# An antibody Fv against a molybdopterin synthase sulfur carrier subunit

Our target is the molybdopterin synthase sulfur carrier subunit from Kyrpidia: MRVNVLWFAELADRMNERETVIELPEGVAVRDLRGRVGDQFGQIADLLDRCMVAINGEYAGPERVLKSGDQVAFIPPVSGG

Our starting binder is an antibody Fv: VH: EVQLQQSGAELVKPGASVKLSCTASGFTFTNHMLHWVKQRPEKGLEWIGRINTYNGAAKYDPKFQDKATITADTSSNTAYLQLSSLTSEDTAVYYCAGLSQLSGSYWGQGTTLTVSS VL: DIQMTQSPASLSASVGETVTITCRASGNISFLLAWYQQKQGKSPQLLVYNAYTLADGVPSRFSGSGSGTQYSLKINSLQPEDFGSYYCQHNFNSLVTFGGGTKLEIK

Folding the sequences together gives this model.
Amino acid sequence: MRVNVLWFAELADRMNERETVIELPEGVAVRDLRGRVGDQFGQIADLLDRCMVAINGEYAGPERVLKSGDQVAFIPPVSGG
Amino acid sequence: EVQLQQSGAELVKPGASVKLSCTASGFTFTNHMLHWVKQRPEKGLEWIGRINTYNGAAKYDPKFQDKATITADTSSNTAYLQLSSLTSEDTAVYYCAGLSQLSGSYWGQGTTLTVSS
Amino acid sequence: DIQMTQSPASLSASVGETVTITCRASGNISFLLAWYQQKQGKSPQLLVYNAYTLADGVPSRFSGSGSGTQYSLKINSLQPEDFGSYYCQHNFNSLVTFGGGTKLEIK
């Protein structure tokens, strides 16, 4: 399945893009996506644990199962927290 | 093309230290996690640790915390594995690798280290 | 921390046979599993990642399967070039674990 990952604030700057399409096995959850992204992209790995995640405009917890076509936003904390 | 080029074979005496290198090309060095893996003769693969090449942060398997030091030099696109207080159990091939479940993996050619009196 | 148990440790088979190698995780790994082939004197080469996805250039006689805690690599119609060692690998949040390996010998 494919999801659209949206990068905000410092994540977008470090990724040098605002979104990335990611292919995943069916049935994986937000926590699995966060781990896969952190293992791939060293430039954002240190920020990911502190990011909130929104799916299709709504806040989502780590156990939320992803669906094909989901818009997944990683939102870093404001003012370096 | 992504390439990881490792330094040449080493023959060293017990008690010495050695520093192995892994030079990257074909990608942005500071965007990756680079891993070091040990393989003794006739044995399986053992993860030593990795370095985040963006910020220099290293993480180790506990078995290697007192044996290995992983560093990187972004000006030369090179990661290093330093092994201290060498014994015969450190005789192995050492690989550097990028390991990912999003895009697959890439491996260096390996460096043979022989610790012998 | 996830432990990986790979079986069998060694396997002998004839050209043309179908073989299966298995990895069992100590907990649910959610398809975060790769399979490698290693020929003697060479670096490991990726066969499968995400449990099911063939790496570029890997023949379709290789396939990955499984879910949860148990995963398998299947080799259909074994060829002479398939002998060597096979490893599974799990990684999550910077932790990496390899299976113990399977030595495949062609009779």

The site centres on the target's helix from Arg31 to Gln40 and the following loop with Gly42 and Gln43, flanked by Arg14 and Pro25. Binder residues carry H: for heavy or L: for light, target residues have no prefix, and numbering runs sequentially along each chain. All the structures and binding effects we discuss are computed, not measured.

At the start, heavy CDR1 and CDR2 meet the Gly42 loop, heavy CDR3 meets Arg36 and Gln40, and the light chain spans Pro25 to Asp39. Each round makes replacements in the baseline, our best design so far.

## Round 1: H:N31Y + H:H32P

The predicted consequence of H:N31Y + H:H32P is weakened binding. In CDR1, H:Asn31 makes a backbone hydrogen bond with Gly42 and rests against Gln43, whereas the tyrosine holds no lasting contact. H:Pro32 sits closer against Gly42 than the histidine, but its rigid ring may distort the loop. We keep the baseline.

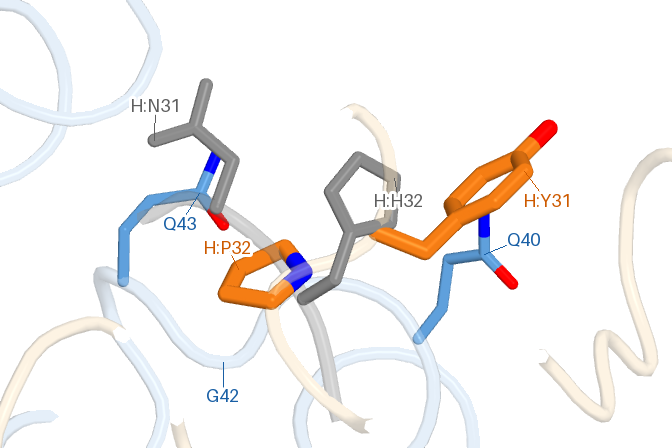
H:N31Y + H:H32P near Gln40, Gly42 and Gln43, with the old binder overlaid on the new pose, old side chains gray, new ones orange and target residues blue. Each close-up shows one of several predicted models, with close polar atoms joined by dashes; the text follows the consensus of the predictions, so the two can differ.

## Round 2: H:Y54Q + L:L32Y

Consider H:Y54Q + L:L32Y: predicted affinity falls sharply. In the baseline, H:Tyr54 of CDR2 lies against Arg14 and Gln43, and L:Leu32 of CDR1 against Arg36. The variant cannot be placed reliably, so lost aromatic packing and crowding at Arg36 are only guesses. We discard the pair.

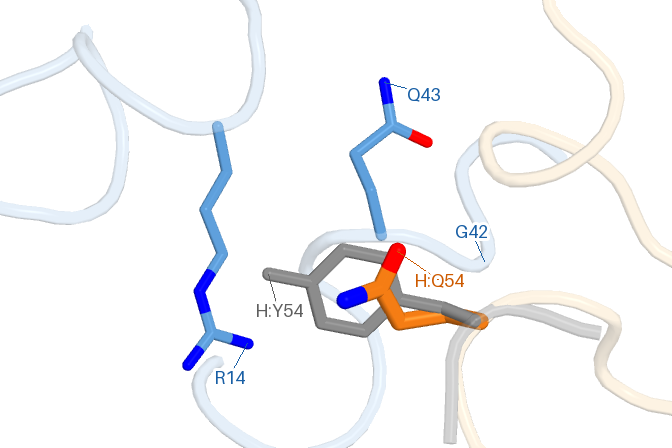
H:Y54Q with Arg14, Gly42 and Gln43.

## Round 3: H:M33I + L:F92L

With H:M33I + L:F92L, predicted binding stays about where it is. H:Met33 grazes Gly38, Asp39, Gly42 and Ala45, while isoleucine settles on Gly42. In light CDR3, leucine covers Gly35 as phenylalanine does. These hydrophobic swaps seem tolerated, but the baseline stands.

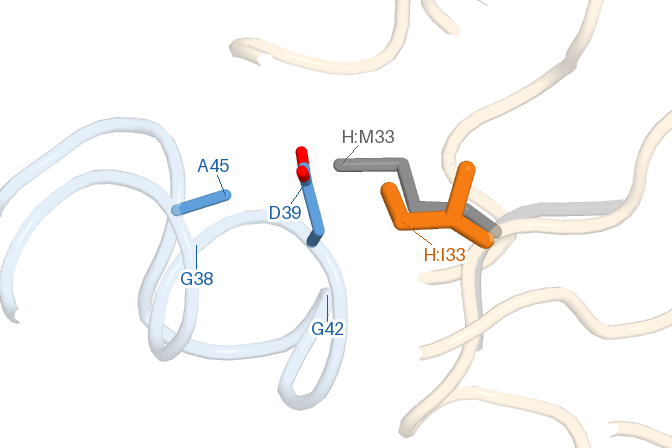
H:M33I with Gly38, Asp39, Gly42 and Ala45.

## Round 4: H:Y54L + L:F92V

The computed consequence of H:Y54L + L:F92V is greatly weakened binding. We remove one ring from Arg14 and Gln43 and another from Gly35, and no trustworthy pose emerges. Smaller aliphatic side chains may cover these surfaces poorly, though we cannot apportion the loss. Neither is kept.

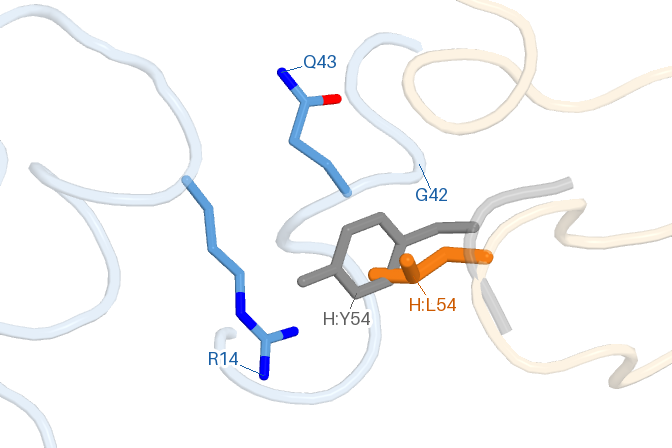
H:Y54L with Arg14, Gly42 and Gln43.

## Round 5: L:L32R + L:F92Y

Take L:L32R + L:F92Y, which raises the modelled affinity. L:Leu32 leans on Arg36, whereas the arginine forms a salt bridge with Asp32. L:Tyr92 gives up the phenylalanine's packing on Gly35 and only brushes Asp39. The new charge pair is the likelier explanation, although it is not tested alone. Both replacements enter the baseline.

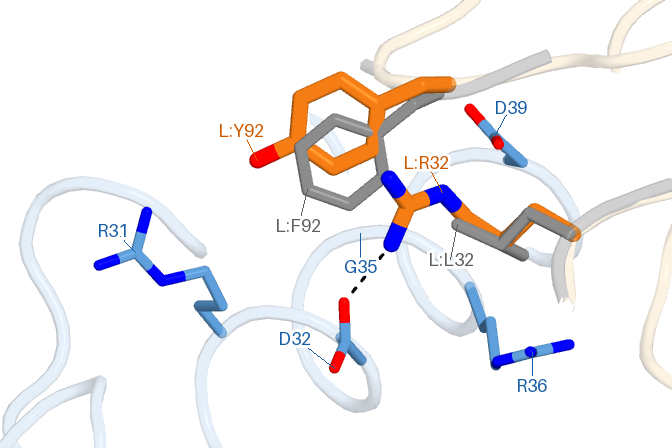
L:L32R + L:F92Y with Asp32, Gly35, Arg36 and Asp39.

## Round 6: H:Q101P + H:S103D

What happens with H:Q101P + H:S103D is that predicted binding hardly moves. In CDR3, H:Gln101 skims Arg36, while proline nestles against Arg36, Asp39 and Gln40. Aspartate preserves the serine's hydrogen bond to Gln40. H:Leu102 gains contact with Phe41, but L:Asn91 loses a hydrogen bond to Asp39. Gains and losses may cancel, and the baseline stays.

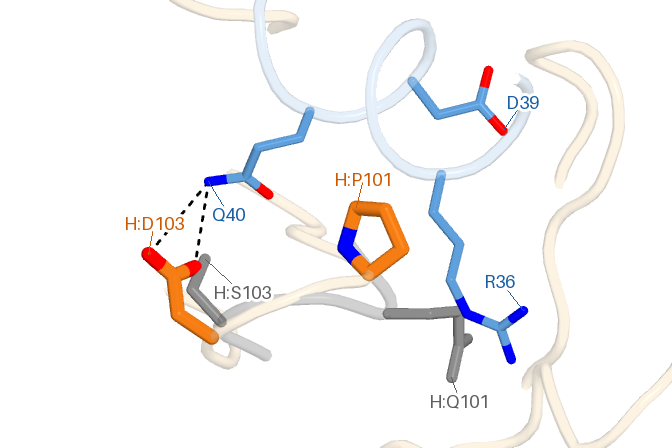
H:Q101P + H:S103D with Arg36, Asp39 and Gln40.

## Round 7: H:Y54R + H:S103N

The expected consequence of H:Y54R + H:S103N is weaker binding. Like the tyrosine, H:Arg54 lies against Arg14 and Gln43, but it brings positive charge close to Arg14. H:Asn103 still bonds to Gln40, so repulsion is the natural suspect. A new hydrogen bond from L:Asn50 to the Glu23 backbone does not compensate, and we drop both.

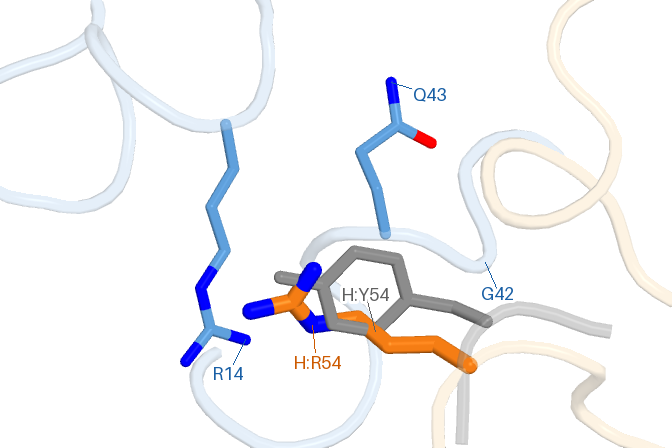
H:Y54R with Arg14, Gly42 and Gln43.

## Round 8: H:N55V + L:S94E

Now consider H:N55V + L:S94E, where predicted affinity is lowered. Valine packs against Asp46, which H:Asn55 hardly reaches. In light CDR3, the backbone hydrogen bond from L:Ser94 to Asp39 disappears, and glutamate finds no stable partner. Plausibly, one carboxylate repels the other. The baseline is unchanged.

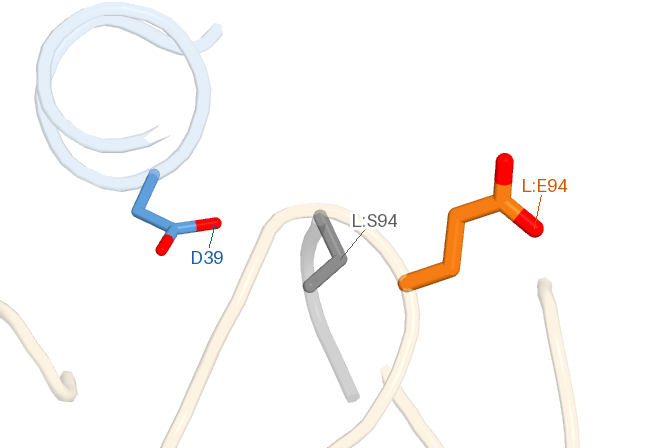
L:S94E with Asp39.

## Round 9: H:S103G + L:F31K

With H:S103G + L:F31K, computed binding goes down. Glycine has no side chain to continue the serine's bond to Gln40. L:Phe31 covers Pro25 and Val28, but lysine reaches only Pro25, probably a poorer match for this nonpolar patch. H:Leu102 also trades Arg36 for Phe41, and L:Asn91 releases Asp39. We keep neither replacement.

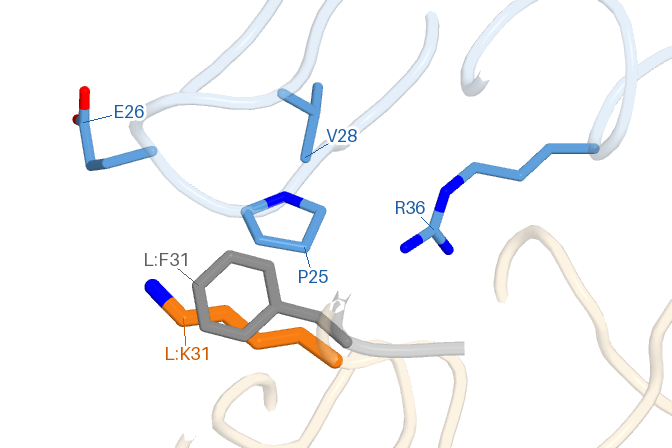
L:F31K with Pro25, Glu26, Val28 and Arg36.

## Round 10: H:Y54I + L:Y92N

The predicted result of H:Y54I + L:Y92N is weakened binding. Isoleucine retains the tyrosine's contact with Gln43 but misses Arg14, while position L:92 remains marginal at Asp39. Heavy CDR1 rearranges its contacts, and L:Asn91 loses its bond to Asp39. Uncovering Arg14 may contribute to the decline, and we set the pair aside.

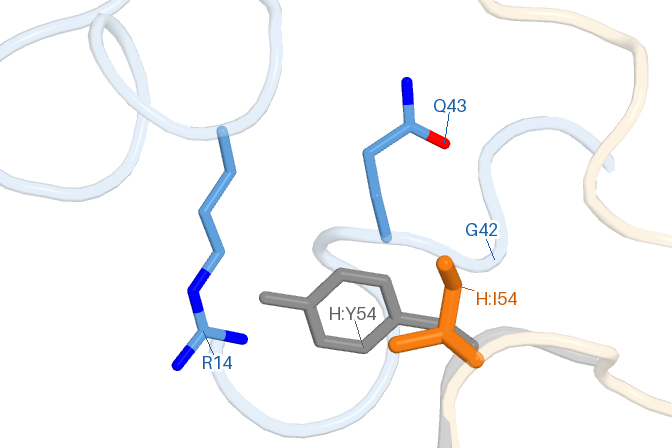
H:Y54I with Arg14, Gly42 and Gln43.

## Round 11: H:S103K + L:R32H

Consider H:S103K + L:R32H: modelled affinity is essentially level. H:Lys103 rests on Gln40 instead of hydrogen bonding to it. L:His32 surrenders the salt bridge, but lies against Asp32 and Arg36 and hydrogen bonds to the latter. The L:Phe31 backbone gains a bond to Arg36 as L:Ser94 loses its bond to Asp39. The salt bridge thus seems replaceable, though we retain the baseline.

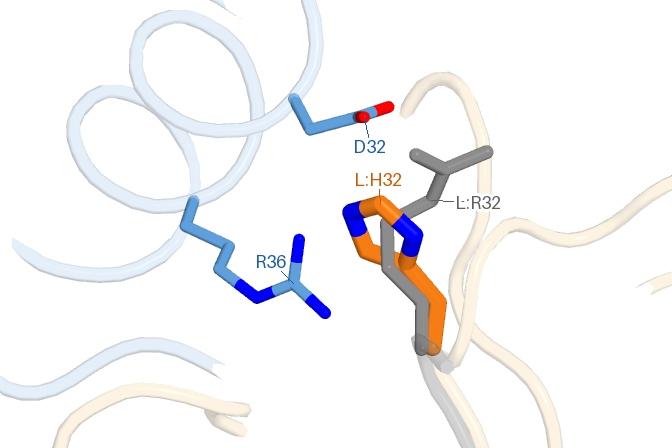
L:R32H with Asp32 and Arg36.

## Round 12: H:N52D + L:F31L

What happens with H:N52D + L:F31L is that predicted binding drops steeply. In CDR2, H:Asn52 sits on Gly42 and hydrogen bonds to its backbone. Aspartate cannot donate such a bond, and it pairs with Arg18 in a different pose. L:Leu31 keeps neither of the ring's contacts, Pro25 or Val28. Either change could have dislodged the binder, and both are discarded.

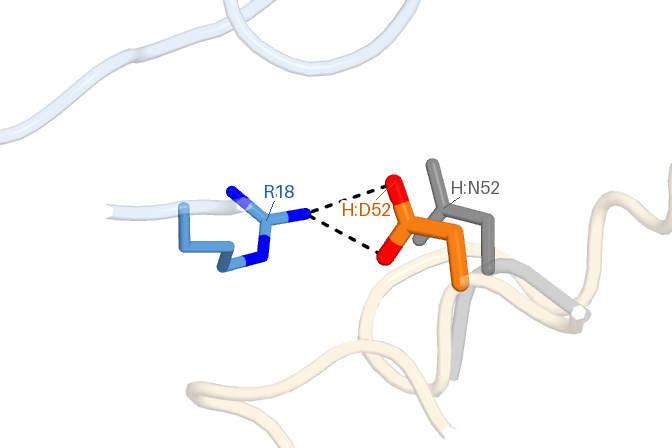
H:N52D with Arg18, the old binder overlaid on the new pose.

## Round 13: H:Y54H + H:L99Q

The computed consequence of H:Y54H + H:L99Q is much weaker binding. Histidine touches Gln43 but not Arg14, so a smaller ring may not suffice. In CDR3, H:Gln99 grazes Gln40 as well as the leucine's neighbour Asp39. Meanwhile H:Ser100 and H:Ser103 lose their bonds to Gln40, and H:Leu102 leaves Ile22. This disturbance apparently outweighs a new salt bridge from L:Arg32 to Asp39. The baseline holds.

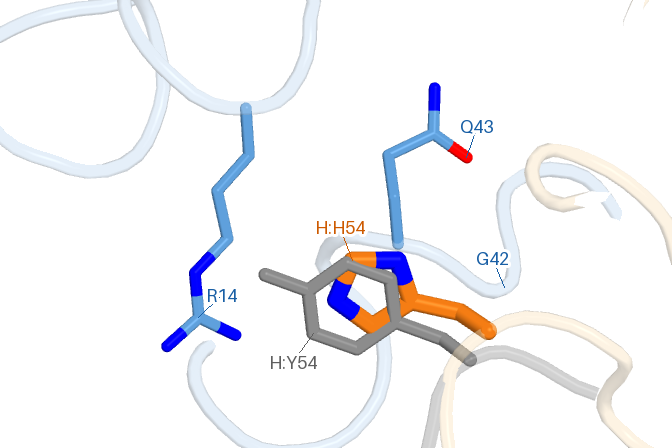
H:Y54H with Arg14, Gly42 and Gln43.

## Round 14: L:F31A + L:S94H

Take L:F31A + L:S94H, for which expected affinity is lower. Alanine keeps Pro25 but loses Val28. L:His94 preserves the backbone bond to Asp39 and adds another hydrogen bond to it, and L:Tyr52 moves against Pro25. Given those gains, the missing phenyl ring looks the likelier cause. Neither replacement goes forward.

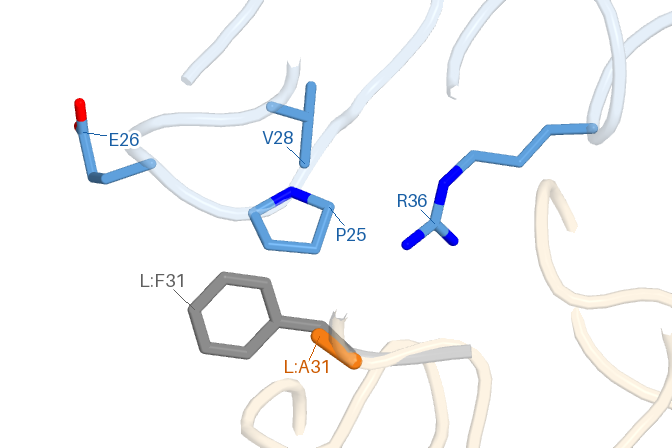
L:F31A with Pro25, Glu26, Val28 and Arg36.

## Round 15: H:N52D + L:Y92A

With H:N52D + L:Y92A, predicted binding goes far down. The model offers no dependable pose, so we cannot read new contacts. L:Tyr92 has only a glancing contact with Asp39 to lose, while H:Asn52 has its bond to Gly42. Together with round 12, this casts suspicion on the aspartate. We stay with the baseline.

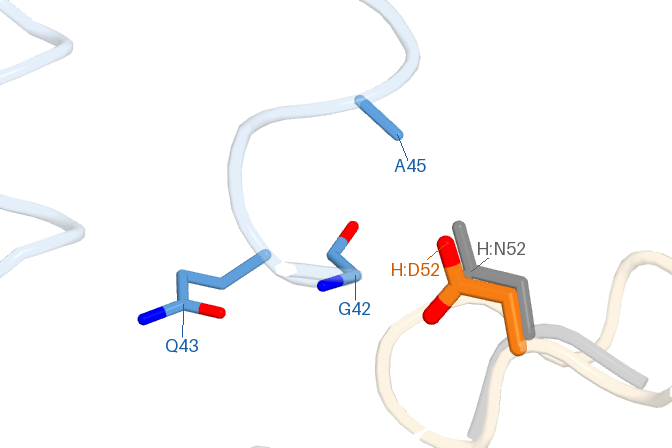
H:N52D with Gly42, Gln43 and Ala45, the variant overlaid on the earlier design's pose.

## Round 16: H:Q101P + L:N91L

The predicted consequence of H:Q101P + L:N91L is strengthened binding. Proline again turns a glancing contact into packing on Arg36, Asp39 and Gln40. In light CDR3, leucine packs against Asp39 where asparagine hydrogen bonds. H:Met33 gains Gly42 and H:Leu102 gains Phe41, although H:Ser103 releases Gln40. Closer packing may explain the gain; since proline with H:Asp103 comes out level, its partner seems to matter. Both join the baseline.

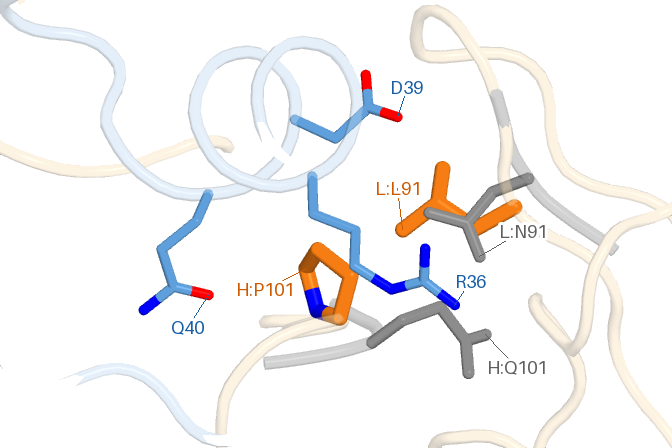
H:Q101P + L:N91L with Arg36, Asp39 and Gln40.

## Round 17: H:N31Y + L:Y92K

Consider H:N31Y + L:Y92K, which leaves computed affinity about the same. This time H:Tyr31 preserves both the backbone bond with Gly42 and the contact with Gln43. L:Lys92, like the tyrosine, scarcely meets Asp39. That points to H:Pro32 as the trouble in round 1, although the surrounding design differs. We keep the baseline.

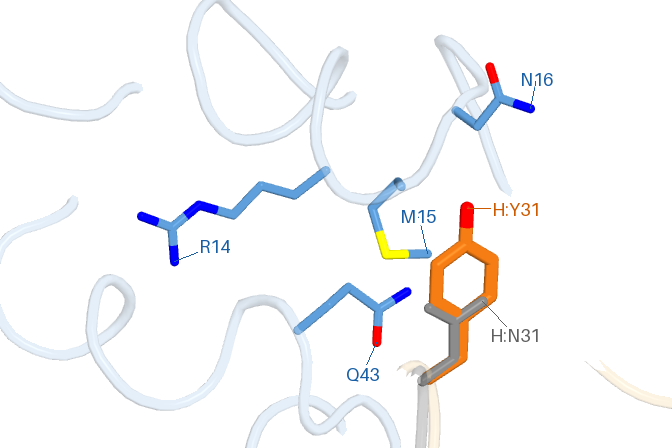
H:N31Y with Arg14, Met15, Asn16 and Gln43.

## Round 18: H:P101N + L:N93L

What happens with H:P101N + L:N93L is that predicted binding goes up. H:Asn101 gives up the proline's packing on Asp39 and Gln40, but stays against Arg36 and adds a backbone hydrogen bond to it. L:Leu93 keeps the asparagine's backbone bond to Asp39. L:Arg32 also no longer sits close to the like charge of Arg36. The new bond and eased repulsion may both help, and we adopt the pair.

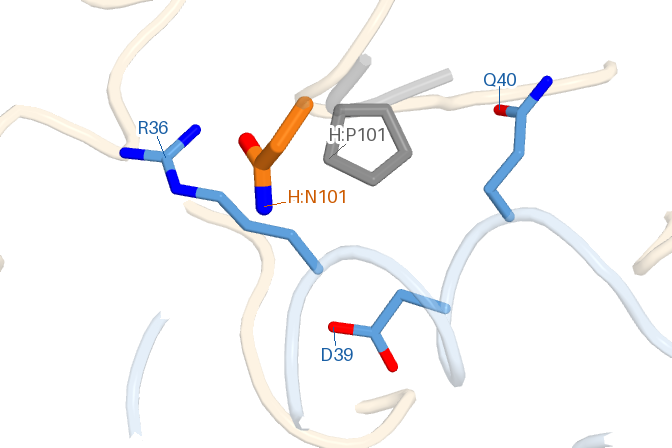
H:P101N with Arg36, Asp39 and Gln40.

## The resulting design

Our best design carries H:Q101N + L:L32R + L:N91L + L:F92Y + L:N93L. It is predicted to bind far better than the start, with a confidently modelled interface.

Here is its sequence: VH: EVQLQQSGAELVKPGASVKLSCTASGFTFTNHMLHWVKQRPEKGLEWIGRINTYNGAAKYDPKFQDKATITADTSSNTAYLQLSSLTSEDTAVYYCAGLSNLSGSYWGQGTTLTVSS VL: DIQMTQSPASLSASVGETVTITCRASGNISFRLAWYQQKQGKSPQLLVYNAYTLADGVPSRFSGSGSGTQYSLKINSLQPEDFGSYYCQHLYLSLVTFGGGTKLEIK

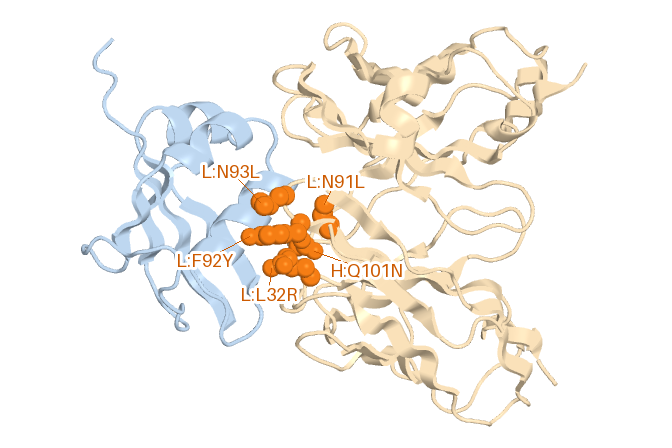
The whole final complex, with the target pale blue, the binder pale orange and side chains that differ from the start as orange spheres.

## What this target wants

Because replacements come in pairs, our preferences for single positions are inferences. At the Gly42 loop, the predictions favor a neutral hydrogen-bond donor at H:52, tyrosine at H:54 spanning Arg14 and Gln43, and an intact backbone bond from H:31. At Pro25, they favor the large nonpolar ring of L:Phe31.

Along the helix, they favor arginine at L:32 facing Asp32, with histidine a possible alternative. Arg36 takes hydrogen bonds from L:Ser30, L:Asn50 and H:Asn101. Gln40 takes one from H:Ser100, while H:Leu102 supplies nonpolar packing on Ile22, Arg36 and Gln40. At Asp39, the favored arrangement is leucine at L:91 with backbone bonds from L:93 and L:94. Positions L:92 and H:103 appear more permissive.

The predictions argue against positive charge beside Arg14, acids at H:52 or L:94, smaller or nonaromatic side chains at H:54 and L:31, and, more tentatively, proline at H:32 or glutamine at H:99.